The target, a bacterial DUF2249 domain-containing protein: MSAPPDLVVDGRGLEPPEPMELVLAALDGLQPGQRIRFLIHRQPYPLYDILRRYRYQYETTALADGNFEILISGP

The starting binder, a nanobody: QGQLVESGGGLVQPGGSLRLSCADAGSTSSISTLGWYRQAPGKERELVARITRGGIPYYADFVKGRFTISRDNAKSTLYLQMNSLKPEDTAMYYCAKIVITDELILIAYWGQGTRVTVSA

Predicted complex (target, then binder):
């Protein structure tokens, strides 16, 4: 049985607060076993505090083009 | 593509009430999350309330029971009943729709806003 597909939150090139609002909306709708792939043009340090507080797991990867991908999964 | 149009703003005295409406002219999927946001001069836009397709609301802490969000899916309309208004509620109020596309990508659509002014 395959895992549920990732939700993609593409915040690259968007102005605050839009990237944050998008990822928070994705977290509200996250299904069990589902991950969020958050794409952003800079490290989203305020988001990390939120994720740690609510015990989400996350892994940040610097991409070759200078953007970042944050893989987020539920507690 | 869908266009969000807010209405119902205006000038009101402290303690007064206003009802904001947001019409979604594009009539998109009812799977979307709808919300009201506000931006006061010199401040960042902040969430006021969100409501799921099924009608489950979420309110920012500063609302403290004064506002009620609701949606009418048949009319593609979102409402915000604002009671006990305070001067600090003065802001531009925006309707927002966040949808999940067929490719499982979240996209935000924002309205142009409606102004709420609370002053003596």
């Amino acid at each position: 049985m395959s895992a549920p597909p990732d939700l993609v939150v593409d915040g690259r090139g968007l102005e605050p607060p839009e990237p944050m609002e998008l990822v928070l909306a994705a977290l509200d709708g996250l299904q069990p076993g589902q991950r969020i792939r958050f794409l952003i043009h800079r490290q989203p340090y305020p988001l990390y505090d939120i994720l740690r507080r609510y015990r989400y797991q996350y892994e940040t990867t610097a991409l070759a083009d200078g953007n970042f991908e944050i893989l987020i999964s539920g507690p | 593509q869908g266009q969000l149009v807010e209405s119902g703003g205006g000038l009101v005295q402290p303690g007064g009430s206003l009802r904001l409406s947001c019409a979604d002219a594009g009539s998109t999927s009812s799977i979307s999350t709808l919300g009201w946001y506000r931006q006061a001069p010199g401040k960042e836009r902040e969430l006021v309330a969100r409501i799921t397709r099924g009608g489950i609301p979420y309110y920012a802490d500063f609302v403290k029971g004064r506002f009620t969000i609701s949606r009418d899916n048949a009319k593609s309309t979102l409402y915000l009943q604002m009671n006990s208004l305070k001067p600090e509620d003065t802001a531009m109020y925006y309707c927002a729709k966040i949808v999940i596309t067929d490719e499982l990508i979240l996209i935000a659509y924002w309205g142009q806003g409606t102004r709420v002014t609370v002053s003596a």

The site on the target combines a strand (L7 to D10) with a helix face bearing nonpolar L22, A25 and A26 and acidic E18, E21 and D28. The binder's CDR3 loop pairs with the strand through backbone hydrogen bonds and covers the nonpolar patch, while its framework Y37 and CDR2 R50 meet target E21. Numbering is sequential along each chain and follows no antibody scheme.

Nothing here is measured in a laboratory: every structure and outcome is a computed prediction. Each candidate is built on, and compared with, the best design so far, called the reference.

## Candidate 1

The binder receives I100P, L104I and I105N in CDR3, where the original residues touch target L7, P5 and V8, respectively. The predicted outcome for binding is a decline. No reliable complex emerges. Proline may distort the loop, but its effect is not isolated.

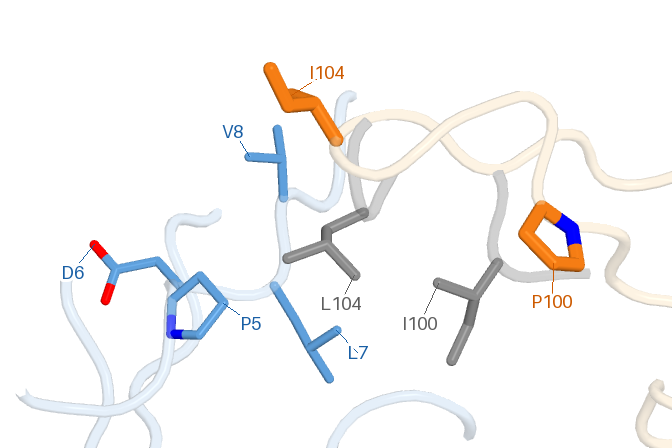
L104I and I100P overlaid on the reference pose near target P5 to V8, with old side chains gray, new ones orange and target residues blue. Dashes in these pictures mark polar contacts in a single prediction; the description keeps to bonds found in a majority of the models.

## Candidate 2

L106V shortens a CDR3 side chain lying against target L7, V9, L22, A25 and A26. Carrying it, the binder is expected to attach more firmly, and this becomes the reference. V106 keeps the backbone bond to target V8 and touches V9, L22 and A26, while binder I105 eases away from V8. Valine may fit better between strand and helix, and its branching favors strand geometry.

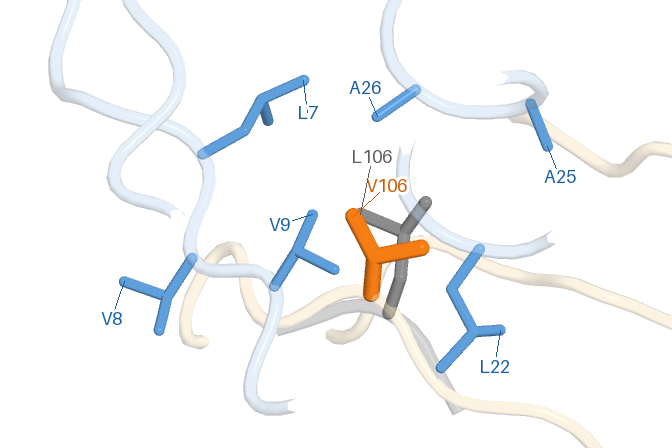
L106V among target L7, V9, L22, A25 and A26.

## Candidate 3

T52A, I98P and L104I alter residues touching, respectively, target D28, L22 and A25, and P5 and L7. Together they give a severely compromised predicted affinity. The binder cannot be placed with confidence, perhaps because proline disrupts the CDR3 backbone.

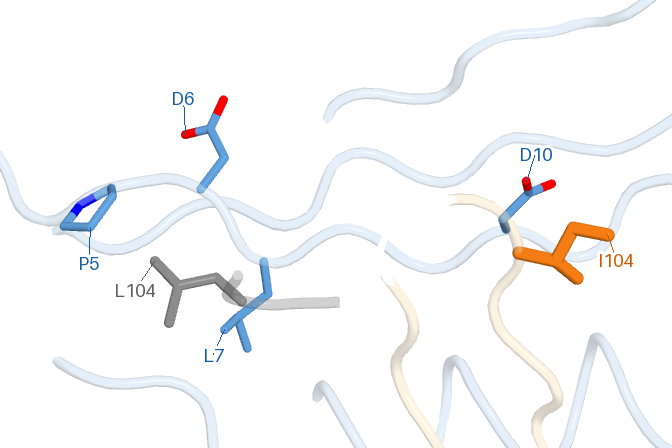
L104I overlaid on the reference pose near target P5, D6 and L7.

## Candidate 4

R50N replaces the arginine that pairs with target E21 and D28, I98L reshapes a helix contact, and I105Y enlarges a residue grazing target V8. This variant is modelled to engage the target far less strongly than the reference does. Its placement is uncertain, and the lost positive charge is a plausible contributor.

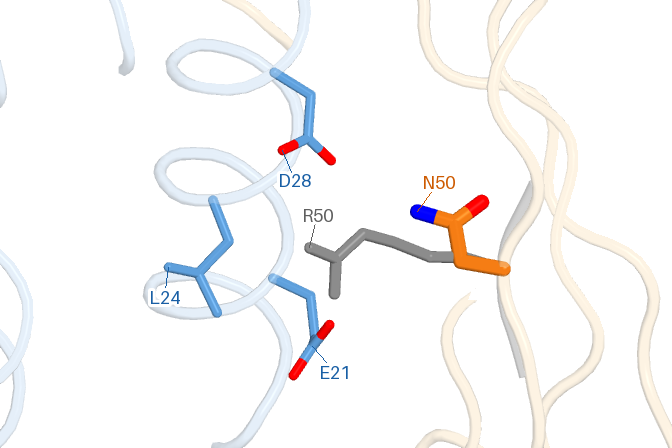
R50N overlaid on the reference pose near target E21, L24 and D28.

## Candidate 5

L104G removes the side chain resting on target P5 and L7, at a position whose backbone bonds to V8. The computed result is a decline in binding, with no dependable binding geometry. Glycine probably both sacrifices packing and loosens the paired strand.

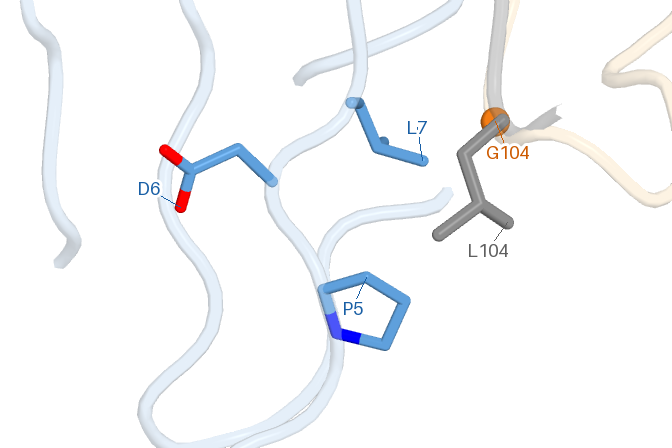
L104G beside target P5, D6 and L7.

## Candidate 6

R50Y replaces the partner of target E21 and D28, while I98L and L104I rearrange side chains on the target's helix and strand. With these mutations, the binder is predicted to attach far less firmly. No convincing complex forms, possibly because tyrosine cannot balance the acidic residues.

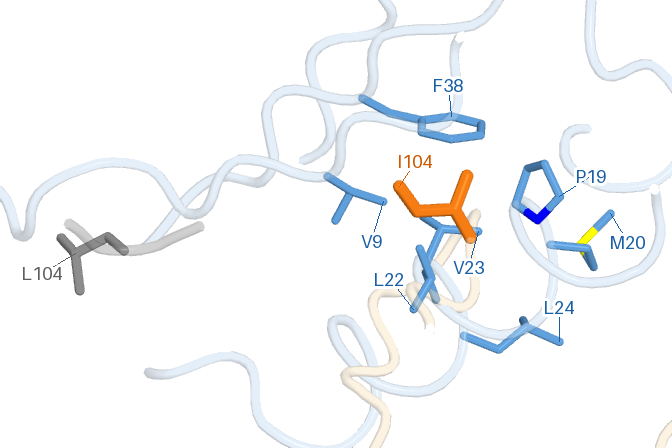
L104I overlaid on the reference pose, with target V9, L22 and F38 among the residues drawn.

## Candidate 7

R50E, on its own, reverses the charge facing target E21 and D28. Introduced into the binder, it greatly reduces predicted affinity. The new contacts cannot be assigned, but repulsion among carboxylates is the natural inference.

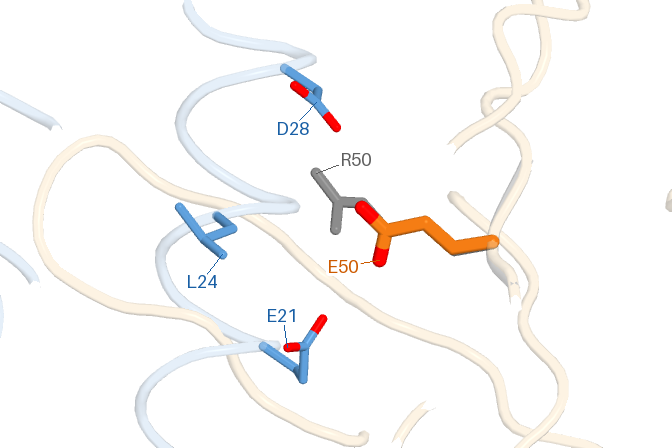
R50E overlaid on the reference pose near target E21, L24 and D28.

## Candidate 8

T33F enlarges a CDR1 residue that only brushes target A25. It comes with L104N, at the contact with target P5 and L7, and I105W, at the marginal contact with V8. The variant is predicted to engage the target far more strongly than the reference does, and it takes over that role.

F33 covers target L24, A25 and D28, W105 lies against V8, and N104 retains L7 and the backbone bond to V8. Binder S32 gains a hydrogen bond to the target's A25 backbone, Y37 reaches target P17, and I98 reaches E21, although R50 loses its salt bridge to D28. The aromatic rings plausibly fill underused space, but no mutation can take sole credit.

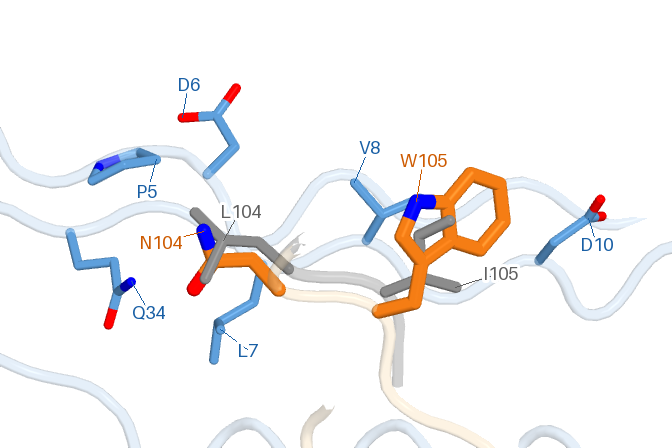
L104N and I105W beside target P5 to V8, D10 and Q34.

## Candidate 9

Three changes are made: F33Y over target L24, A25 and D28, T52R at the fringe of D28, and N104Y beside L7. The predicted outcome is poorer binding. Y104 adds target P5, but Y33 loses D28, R52 hardly reaches it, and the hydrogen bond from binder S32 disappears. A less snug CDR1 may outweigh the added packing.

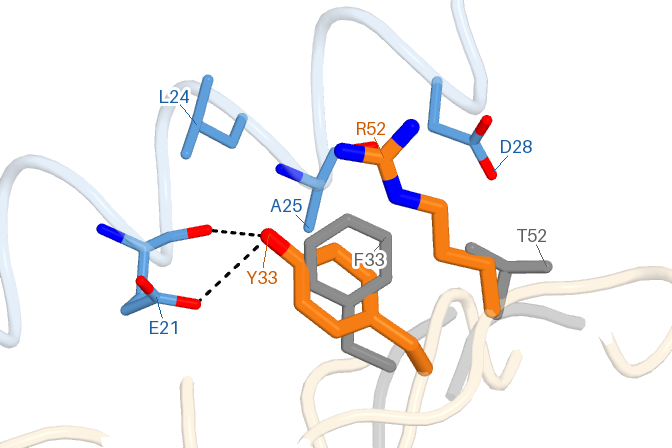
F33Y and T52R near target E21, L24, A25 and D28.

## Candidate 10

F33T removes the ring over target L24, A25 and D28, I98L alters the contact with E21, L22 and A25, and I100L alters that with L7. So modified, the binder is expected to hold far less firmly. It finds no well-defined position, which is consistent with a useful role for F33, though either leucine could also contribute.

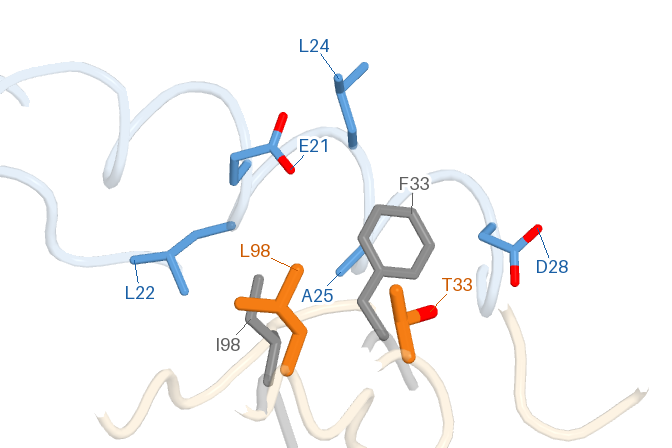
F33T and I98L overlaid on the reference pose near target L22, L24, A25 and D28.

## Candidate 11

I98M changes a contact with the target helix, W105R replaces the ring on target V8, and V106Y enlarges the residue against V9 and L22. These mutations leave computed affinity badly compromised. The complex is unresolved, and crowding by tyrosine between strand and helix is one possible cause.

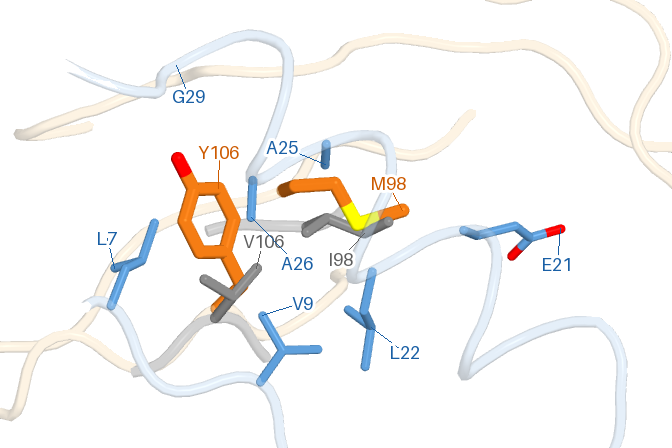
V106Y and I98M among target L7, V9, L22, A25 and A26.

## Candidate 12

F33Y adds a hydroxyl to the ring over target L24, A25 and D28, while N104W and W105L change the residues on L7 and V8. In the prediction, this variant engages the target less strongly than the reference does. Those contacts all persist, while W104 adds target P5 and binder V106 adds L7, so the contacts do not explain the decline.

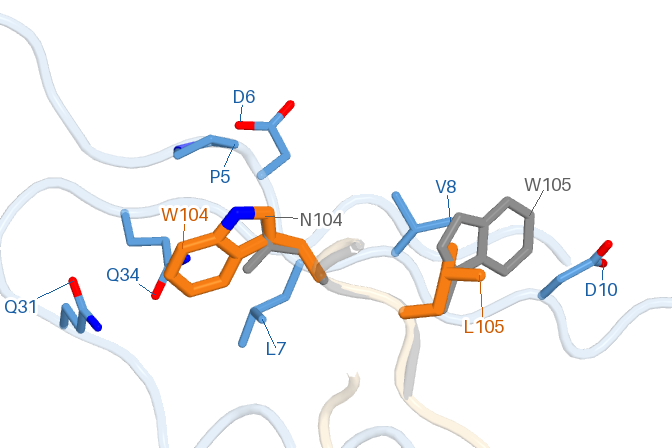
N104W and W105L beside target P5 to V8, D10, Q31 and Q34.

## Candidate 13

R50N is now made alone, replacing the salt-bridge partner of target E21. The outcome is a large decline in predicted binding. N50 makes no lasting contact with the target and binder S32 loses its hydrogen bond, although N104 gains target P5. Asparagine appears to lack both the reach and the charge that E21 calls for.

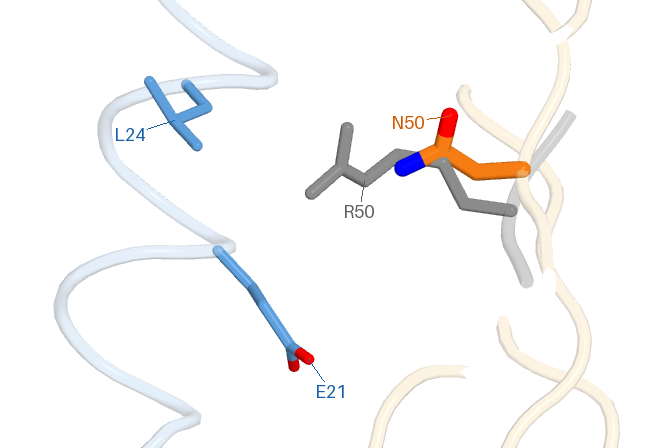
R50N near target E21 and L24.

## Candidate 14

F33V shrinks the cover over target L24, A25 and D28, R50F removes the charge facing E21, and A108S adds a hydroxyl beside E18. Carrying all three, the binder is predicted to attach far less firmly, and its orientation is unclear. Given the single mutations at binder position 50, losing arginine may be explanation enough.

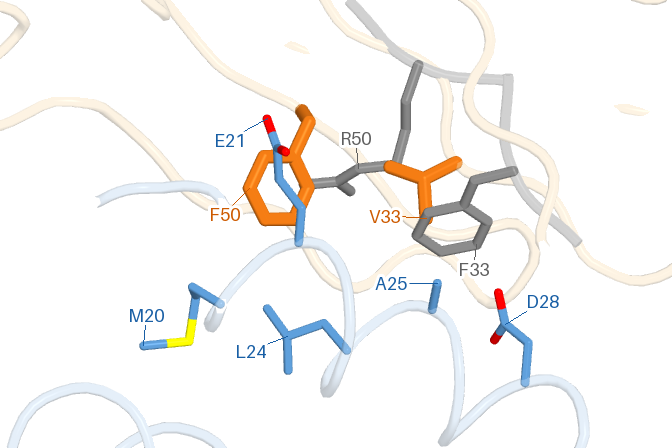
F33V and R50F near target E21, L24, A25 and D28.

## Candidate 15

I98Y puts a ring where isoleucine meets target E21, L22 and A25. It gives a predicted affinity that is roughly conserved, and the reference keeps I98. Y98 touches only A25 on the target. Binder F33 loses target L24 and A25, and S32 its hydrogen bond, but binder T52 and R53 settle against target D28, with R53 donating a backbone hydrogen bond. Gains in CDR2 seem to offset the losses.

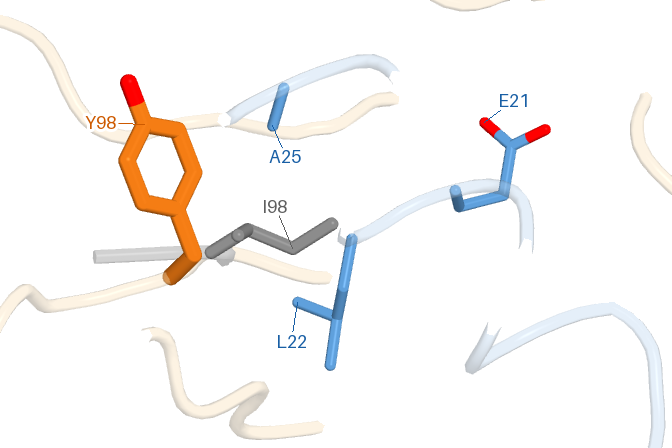
I98Y beside target E21, L22 and A25.

## Candidate 16

N104G, W105I and V106F rewrite the stretch that pairs with the target strand and touches L7, V8, V9 and L22. This variant is computed to engage far less strongly than the reference does. No trustworthy arrangement results. Glycine's flexibility and phenylalanine's bulk could each disturb the pairing.

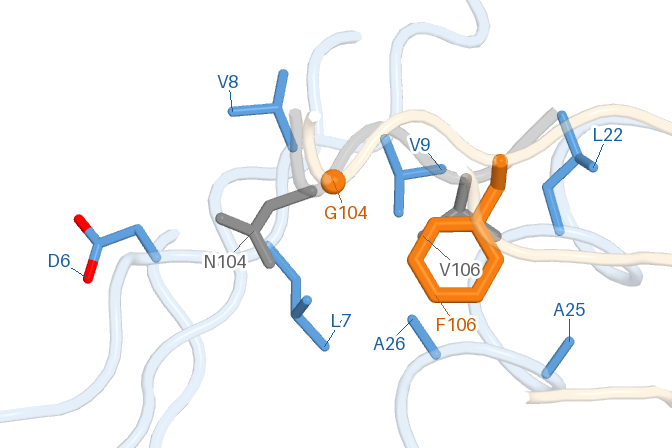
V106F and N104G near target D6 to V9, L22, A25 and A26.

## Candidate 17

The binder receives I98H against target E21, L22 and A25, N104F against L7, and A108V against E18. The predicted result is a steep decline in binding, with the interface left undefined. A polar ring on the nonpolar patch or crowding near target E18 may contribute, but the effects cannot be separated.

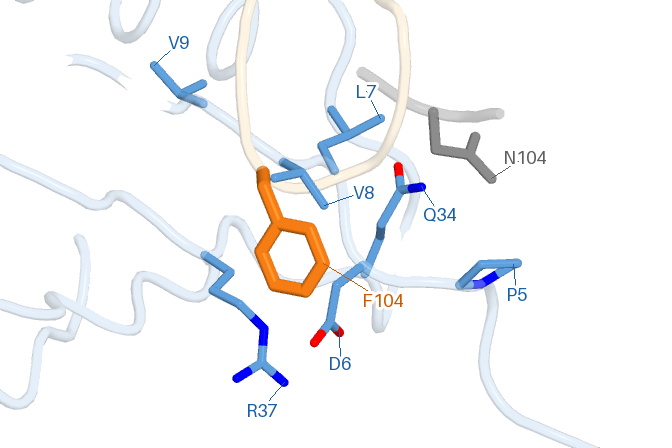
N104F overlaid on the reference pose near target P5 to V9, Q34 and R37.

## What the predictions favor

The best design is candidate 8, which carries T33F, L104N, I105W and L106V and is predicted to bind far better than the start.

Its sequence: QGQLVESGGGLVQPGGSLRLSCADAGSTSSISFLGWYRQAPGKERELVARITRGGIPYYADFVKGRFTISRDNAKSTLYLQMNSLKPEDTAMYYCAKIVITDENWVIAYWGQGTRVTVSA

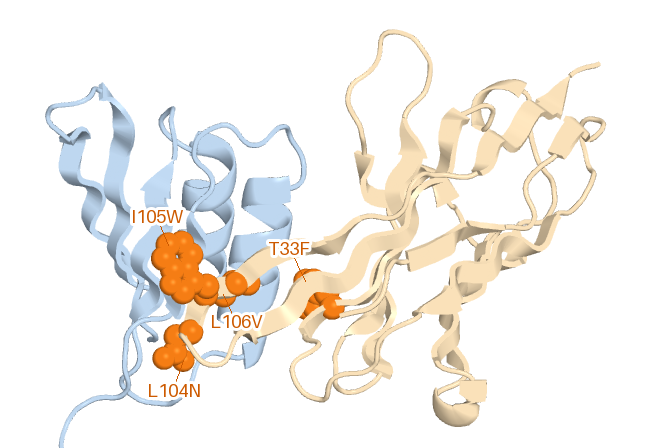
The whole final complex, with the target pale blue, the binder pale orange and side chains that differ from the start as orange spheres.

Along the target strand, the predictions favor backbone pairing of binder positions 104 and 106 with V8. A compact valine is preferred to leucine at 106, against target V9 and L22, whereas 104 accommodates polar asparagine. Aromatic side chains at binder 33, over the helix, and 105, over target V8, are favored as a set with N104.

On the helix, the clearest preference is for a long, positive side chain facing target E21, supplied by binder R50 alongside a hydrogen bond from Y37. Binder position 98 accepts isoleucine or tyrosine over target A25. Binder I100 rests on target L7, and binder A108 and W110 meet E18, though none of these is varied alone.

The predictions argue against neutralizing or reversing the charge at binder position 50, and against glycine at 104. Proline in CDR3 and aromatic rings at 106 also look unfavorable, although that evidence comes only from combined mutations.